User: How does a small helical binder grip a surface where exposed aromatic rings lie among acidic side chains and loop backbone? The target is a bacterial PEP-CTERM protein-sorting domain-containing protein.

Target sequence: MKAKQAFAAIALAGACATSQAWADIVWNWSYSGTGIQASGTLTTEDADADGFHLITAISGARNGDQITGLYPTGSAIPGNEPFALDNLIRFGPQGQITVHGFGFTTAAGGYANPFYADFFNPAIYMEVFTTAASYEELPITFTASVVPEPASILLLLAALGAAGWAGAGRRRGEHTPA

Starting minibinder: DNMRQKLLDQADRLLHMLRRRLEKLGGPDEDIDDAISTLRDIIDELENEPFDRELAQKAERVVADVGDFMQ

Predicted starting complex, target first:
């Protein structure tokens, strides 16, 4: 009984078990409302126990104004003190950000804080947007989704390939698991 | 407790939204002042009292009532 078949099976299992990549998680995000259009990408850590991911970087634009950075976790955007940001995001059809929300700066000197107003019924997303001269608080529609990692696609293709070889090996008989 | 923290977060955000509305009015408003006082009281209870079913239900009612007032 068949050392060649055992080696092939062990090698395939070993290759699958050792394939792992660590990378920041990238999300596409967008929101819109009256006079508001914002979109871009953001980067997060892995989820916490409640399924929330900490945002560590953001890029994109708001109304054509370039996003220049994430506003710090634990601080309020200027003009919205002392309401501190948590910079958290999760999967889900609703409630993807918290009542604290996340924040970012823009090149023209704006500060944005989208958040989830779950104290309304029905719950809605809102944005606080401030400049040196203004404060606006308006409803928005918000969505975000994770961009799949290429390594996960490779693991799926490897699994499909292994299933195909197992199904085909009976007819070849001599050199693959029969 | 995740529920205590959720209620605190909701109440705190409502409180700050009401303070902004009061600033825009440029003067006192009895209904807004009453809502602010109610939220401050429930935040203090949530922070300083044992979290039980009675406090949770009370806080949920306060949040819902103030949310309805604001809509």
């Amino acid at each position: 009984m068949k050392a060649k078949q055992a080696f092939a099976a062990i090698a395939l299992a070993g290759a699958c078990a050792t394939s792992q990549a660590w990378a920041d998680i990238v999300w596409n995000w967008s929101y819109s409302g009256t006079g508001i259009q914002a979109s871009g990408t953001l980067t997060t850590e892995d989820a916490d126990a409640d399924g929330f991911h900490l945002i560590t970087a953001i890029s994109g634009a708001r109304n054509g104004d370039q996003i220049t950075g994430l506003y710090p976790t634990g601080s309020a955007i200027p003009g919205n003190e002392p309401f501190a940001l948590d910079n958290l995001i999760r999967f889900g059809p609703q409630g993807q950000i918290t009542v604290h929300g996340f924040g970012f700066t823009t090149a023209a000197g704006g500060y944005a804080n989208p958040f989830y107003a779950d104290f309304f019924n029905p719950a809605i997303y809102m944005e606080v947007f401030t400049t040196a001269a203004s404060y606006e608080e308006l409803p928005i529609t918000f969505t975000a989704s994770v961009v799949p990692e290429p390594a996960s696609i490779l693991l799926l293709l490897a699994a499909l390939g292994a299933a195909g070889w197992a199904g085909a090996g009976r007819r070849r008989g001599e050199h693959t698991p029969a | 407790d995740n529920m205590r923290q959720k209620l605190l977060d909701q109440a705190d955000r409502l409180l700050h939204m009401l303070r902004r509305r009061l600033e825009k009015l440029g003067g006192p408003d009895e209904d807004i002042d009453d809502a602010i006082s109610t939220l401050r009281d429930i935040i203090d209870e949530l922070e300083n009292e044992p979290f039980d079913r009675e406090l949770a239900q009370k806080a949920e009612r306060v949040v819902a009532d103030v949310g309805d007032f604001m809509q």

Reply: It has to cover nonpolar surface while giving nearby polar groups partners to replace water. This 71-residue binder meets the site mainly through helix 1, with help from helix 3. Nothing here is measured: the structures and all effects on binding are computed predictions.

User: The first step combines R13Q and R20A in helix 1. Binder R13 lies against target F83, V99, F115 and F119 and hydrogen-bonds to N113; binder R20 touches target Y135 and bonds to the G79 backbone. What happens?

Reply: A large predicted loss. The variant has no reliable placement on the target, so its contacts are unknown and neither swap can be blamed alone.

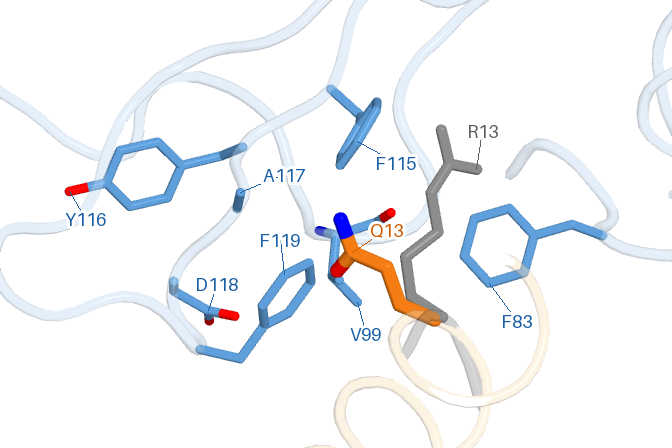
R13Q, overlaid on the earlier pose, with the old side chain gray, the new one orange, and target residues including F83, V99, F115 and F119 blue. Dashes in these pictures mark polar contacts in a single prediction; the discussion ignores those that don't recur across predictions.

User: What about R20L alone, replacing the arginine that meets target G79 and Y135?

Reply: It is predicted to impair binding. The pose is again uncertain, but leucine's side chain cannot hydrogen-bond, so losing the link to G79 may matter.

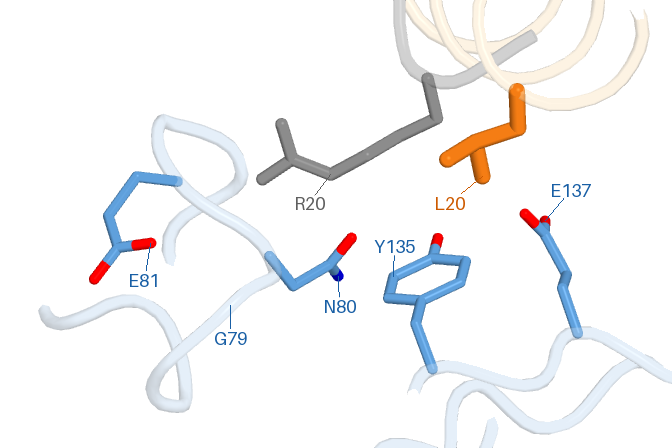
R20L beside target G79, N80, E81, Y135 and E137.

User: Suppose that arginine changes through R20K, together with D12G, whose aspartate rests on target F83 from helix 1?

Reply: This brings a large predicted gain, and both swaps carry forward. Binder K20 keeps the G79 bond and Y135 contact, G12 only grazes F83, and binder R13 gains a bond to the target's H100 backbone. Removing an acid beside an aromatic ring may let the helix settle better, though this step cannot separate the swaps.

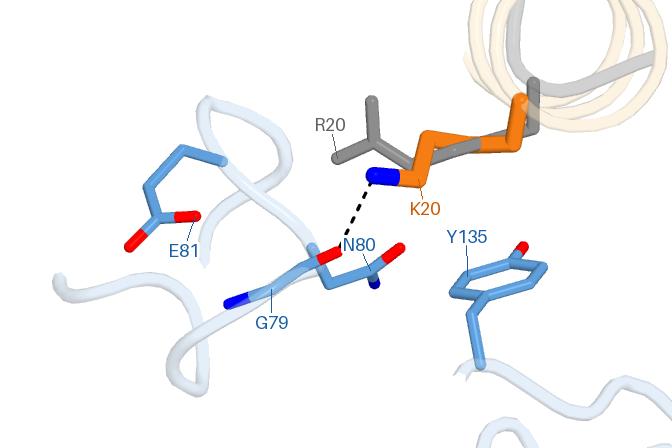
R20K with target G79, N80, E81 and Y135.

User: In that design, R21 in helix 1 forms a salt bridge with target E137, and the binder's terminal Q71 touches target F120. How do R21K and Q71M fare?

Reply: They give a predicted loss. M71 still meets F120, but K21 finds no lasting partner, and binder M17 loses contact with target F115. The broken salt bridge is a plausible cause, although either swap could contribute.

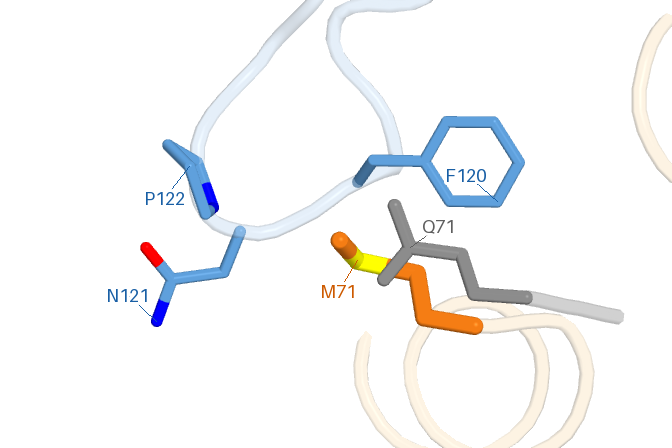
Q71M near target F120, N121 and P122.

User: Binder Q10, in helix 1, hydrogen-bonds to target D118 and lies against both D118 and F119. What does Q10F do?

Reply: It is predicted to impair binding sharply. F10 touches target V99, D118 and F119 but cannot make the hydrogen bond. Binder H16 gains a bond to the target's E81 backbone, yet binder R13 loses its backbone bonds to V99 and H100, and binder D9 stops resting against H100. The bulky ring probably disturbs this polar network.

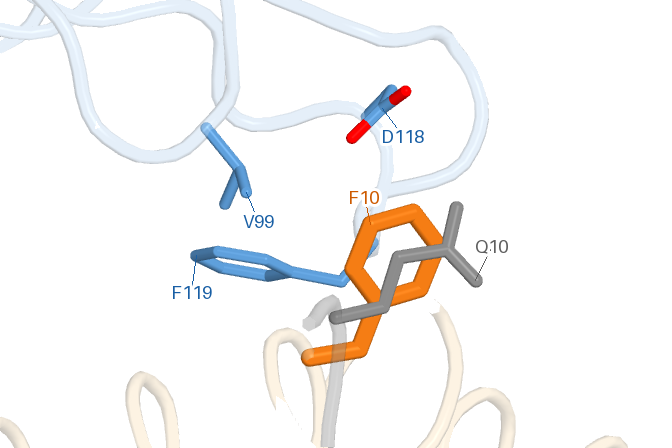
Q10F among target V99, D118 and F119.

User: And L14M, where the helix 1 leucine sits against target F119?

Reply: A predicted gain, so M14 joins the best design so far. It touches the same ring. Flexible methionine may fit it more comfortably, though the contacts alone do not explain the difference.

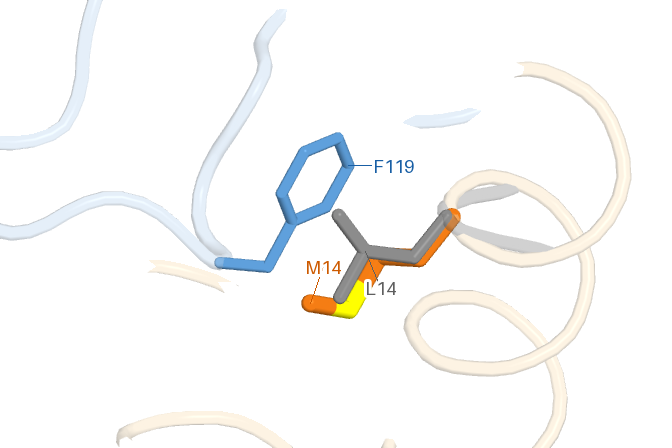
L14M next to target F119.

User: Binder V63 also meets target F119, from helix 3, while Q71 meets F120. What follows from V63S with Q71L?

Reply: The predicted loss is large. L71 stays on F120, whereas S63 hardly reaches F119. A small polar serine probably leaves that ring less covered, but its effect is not isolated.

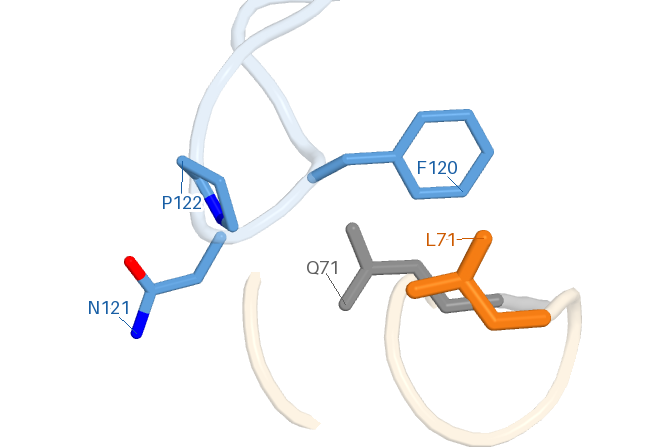
Q71L alongside target F120, N121 and P122.

User: In the best design so far, K24 in helix 1 forms a salt bridge with target E136. What about K24I?

Reply: Predicted binding is essentially unchanged, and K24 stays. Isoleucine gives up the salt bridge and leans on target Y135, so one interaction may offset the other.

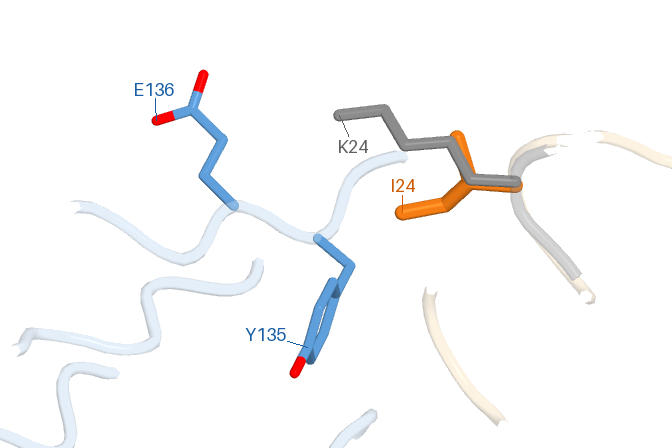
K24I with target Y135 and E136.

User: Binder R13 lies among target F83, V99, F115 and F119, bonding to N113 and the V99 and H100 backbone. One turn along, binder M17 touches target F115, F119 and M126. What if R13F and M17S come together?

Reply: They are predicted to impair binding greatly. F13 touches F83, V99 and H100 without arginine's hydrogen bonds, S17 trades its nonpolar contacts for a bond to target E137, and binder D9 loses its packing against H100. Both swapped positions let go of F115 and F119, so either could be costly.

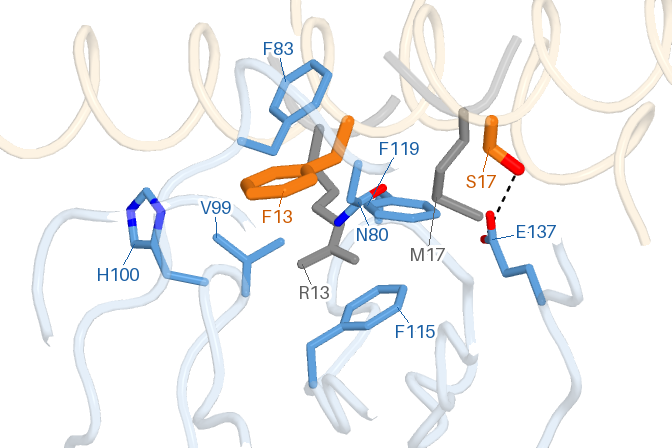
R13F and M17S amid target residues including F83, V99, H100, F115, F119 and E137.

User: H16 in helix 1 touches target N80 and F83, hydrogen-bonding to the side chain and backbone of N80. How does H16T do?

Reply: It is predicted to improve binding and is kept. T16 touches both residues without those bonds. The contacts offer no clear explanation; perhaps a smaller side chain fits more easily against this loop.

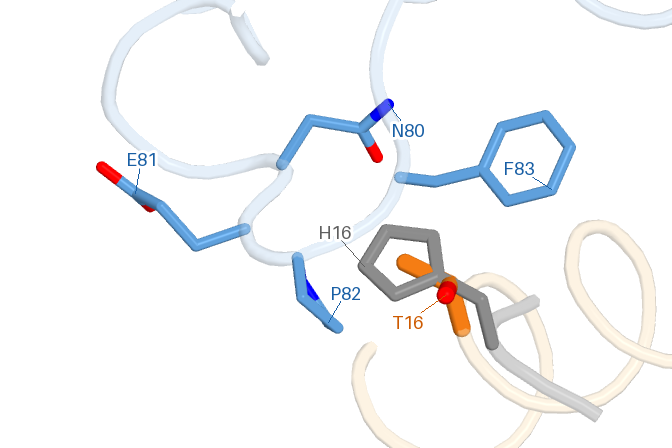
H16T beside target N80, E81, P82 and F83.

User: What about R13K with M14R, changing the binder's hydrogen-bonded arginine and its methionine on target F119?

Reply: The result is a large predicted loss, with no dependable pose to inspect. Lysine may not reproduce arginine's spread of hydrogen bonds, and a charge at position 14 may suit F119 poorly, but these effects are entangled.

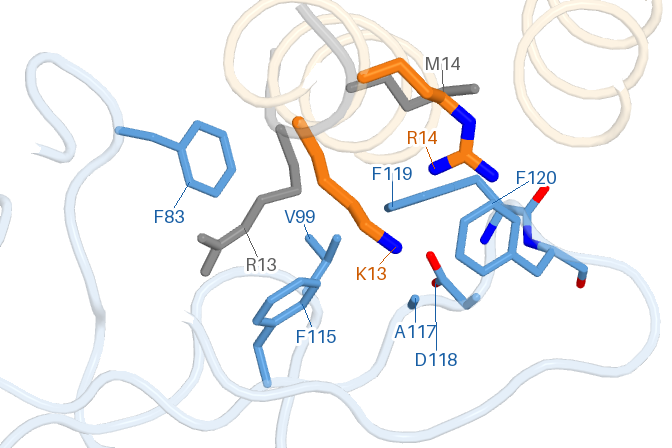
R13K and M14R, overlaid on the earlier pose, near target residues including F83, V99, F115 and F119.

User: Binder G12 only brushes target F83. What happens with G12S plus R13Q, which replaces the arginine bonded to target V99, H100 and N113?

Reply: This step is a predicted loss. S12 rests on F83, while binder T16 loses that contact. Q13 keeps arginine's nonpolar neighbors but none of its hydrogen bonds, a likely cost, though the serine's share is unknown.

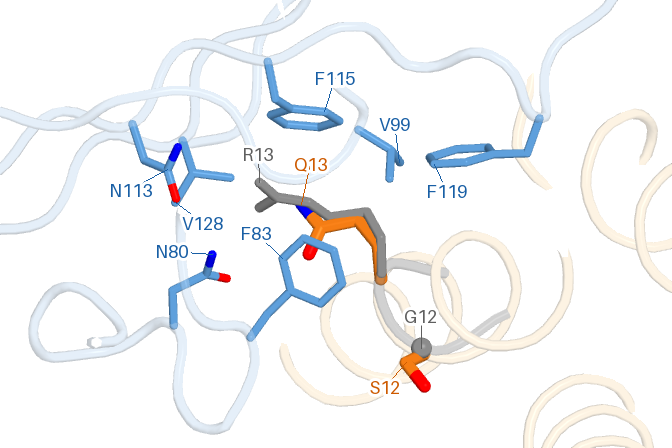
R13Q and G12S with target residues including F83, V99, N113, F115 and F119.

User: Binder Q10 bonds to target D118 and touches F119; binder K20 bonds to the target's G79 backbone and touches Y135. How about Q10M with K20Y?

Reply: The pair is predicted to impair binding. Y20 keeps lysine's interactions and adds packing against G79 and N80. M10 still touches D118 and F119 but lacks the hydrogen bond, and binder K24 loses its salt bridge to target E136. These polar losses may outweigh the added packing, with neither swap singled out.

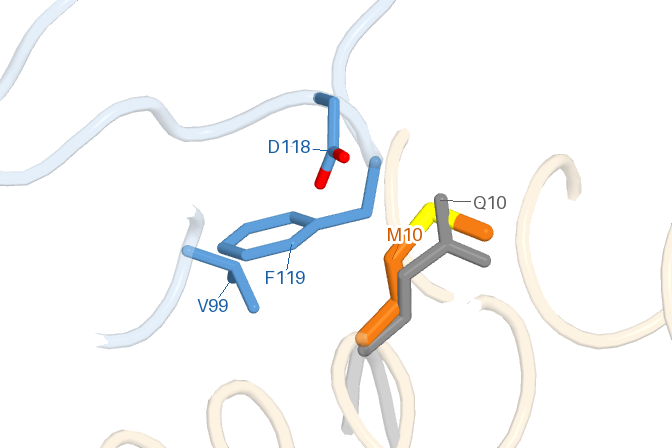
Q10M near target V99, D118 and F119.

User: What does R13M do alone, given the arginine's hydrogen bonds and its contacts with target F83, V99, F115 and F119?

Reply: It produces a large predicted loss. Methionine touches those same residues but makes none of the bonds, which suggests that nonpolar contact is not enough here.

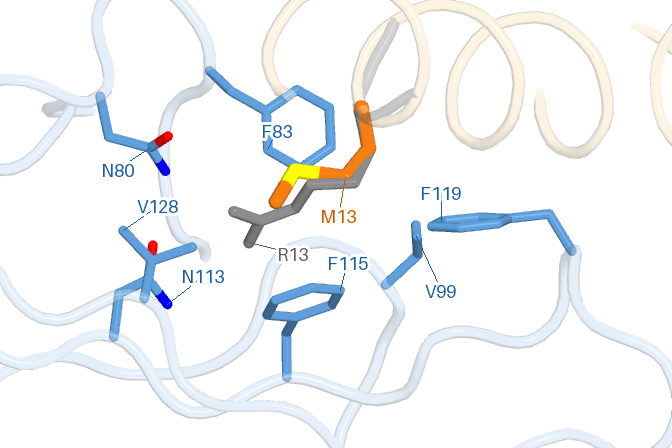
R13M among target N80, F83, V99, N113, F115, F119 and V128.

User: Binder M14 rests against target F119. What does M14E do?

Reply: A large predicted loss follows. E14 still touches F119, while binder K24 loses its salt bridge to target E136. A carboxylate is probably costly to shield from water against a phenyl ring, especially on an already acidic surface.

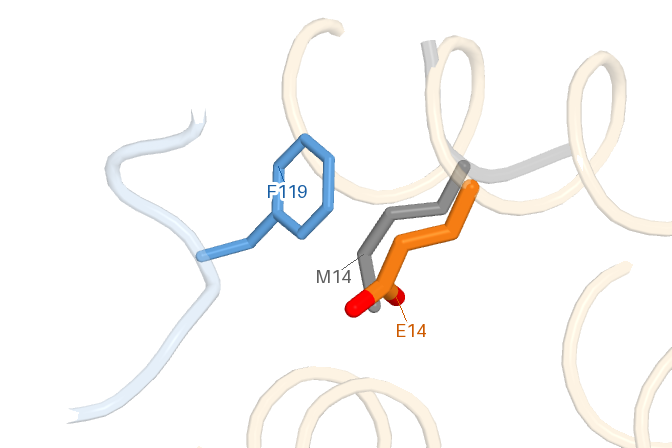
M14E beside target F119.

User: And R13F alone, replacing the arginine bonded to target V99, H100 and N113 while binder M17 stays in place?

Reply: It is predicted to impair binding severely, even without M17S, so R13 stays. No trustworthy pose emerges, but a rigid, uncharged ring presumably cannot stand in for arginine's hydrogen-bonding tip.

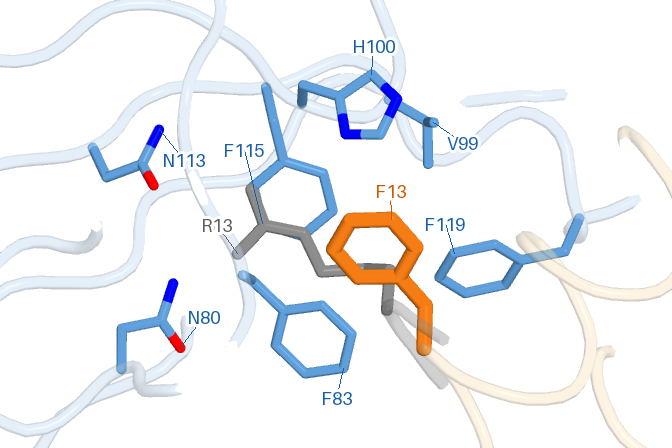
R13F with target N80, F83, V99, H100, N113, F115 and F119.

User: Which design is best overall?

Reply: It carries D12G, L14M, H16T and R20K, with a confidently modelled interface and a large predicted gain over the start.

Final sequence: DNMRQKLLDQAGRMLTMLRKRLEKLGGPDEDIDDAISTLRDIIDELENEPFDRELAQKAERVVADVGDFMQ

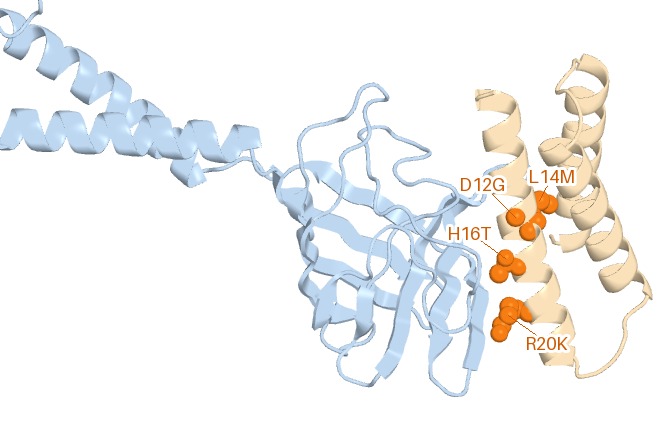
The final complex, with the target pale blue, the binder pale orange, and side chains that differ from the start as orange spheres.

User: What does this target want from a binder?

Reply: The predictions favor arginine at binder position 13, lying among target F83, V99, F115 and F119 while bonding to N113 and loop backbone. Around target F119 they favor nonpolar side chains: binder M14 and, on less direct evidence, M17 and V63. Binder M70 and Q71 cover target F120.

Polar partners complete the modelled interface: binder D9 with target H100, Q10 with D118, K20 with the G79 backbone, and R21 with E137. Small residues at 12 and 16 appear to suit target F83, while position 24 accepts lysine or isoleucine. The predictions argue against replacing R13, or putting phenylalanine at 10, glutamate at 14 or leucine at 20.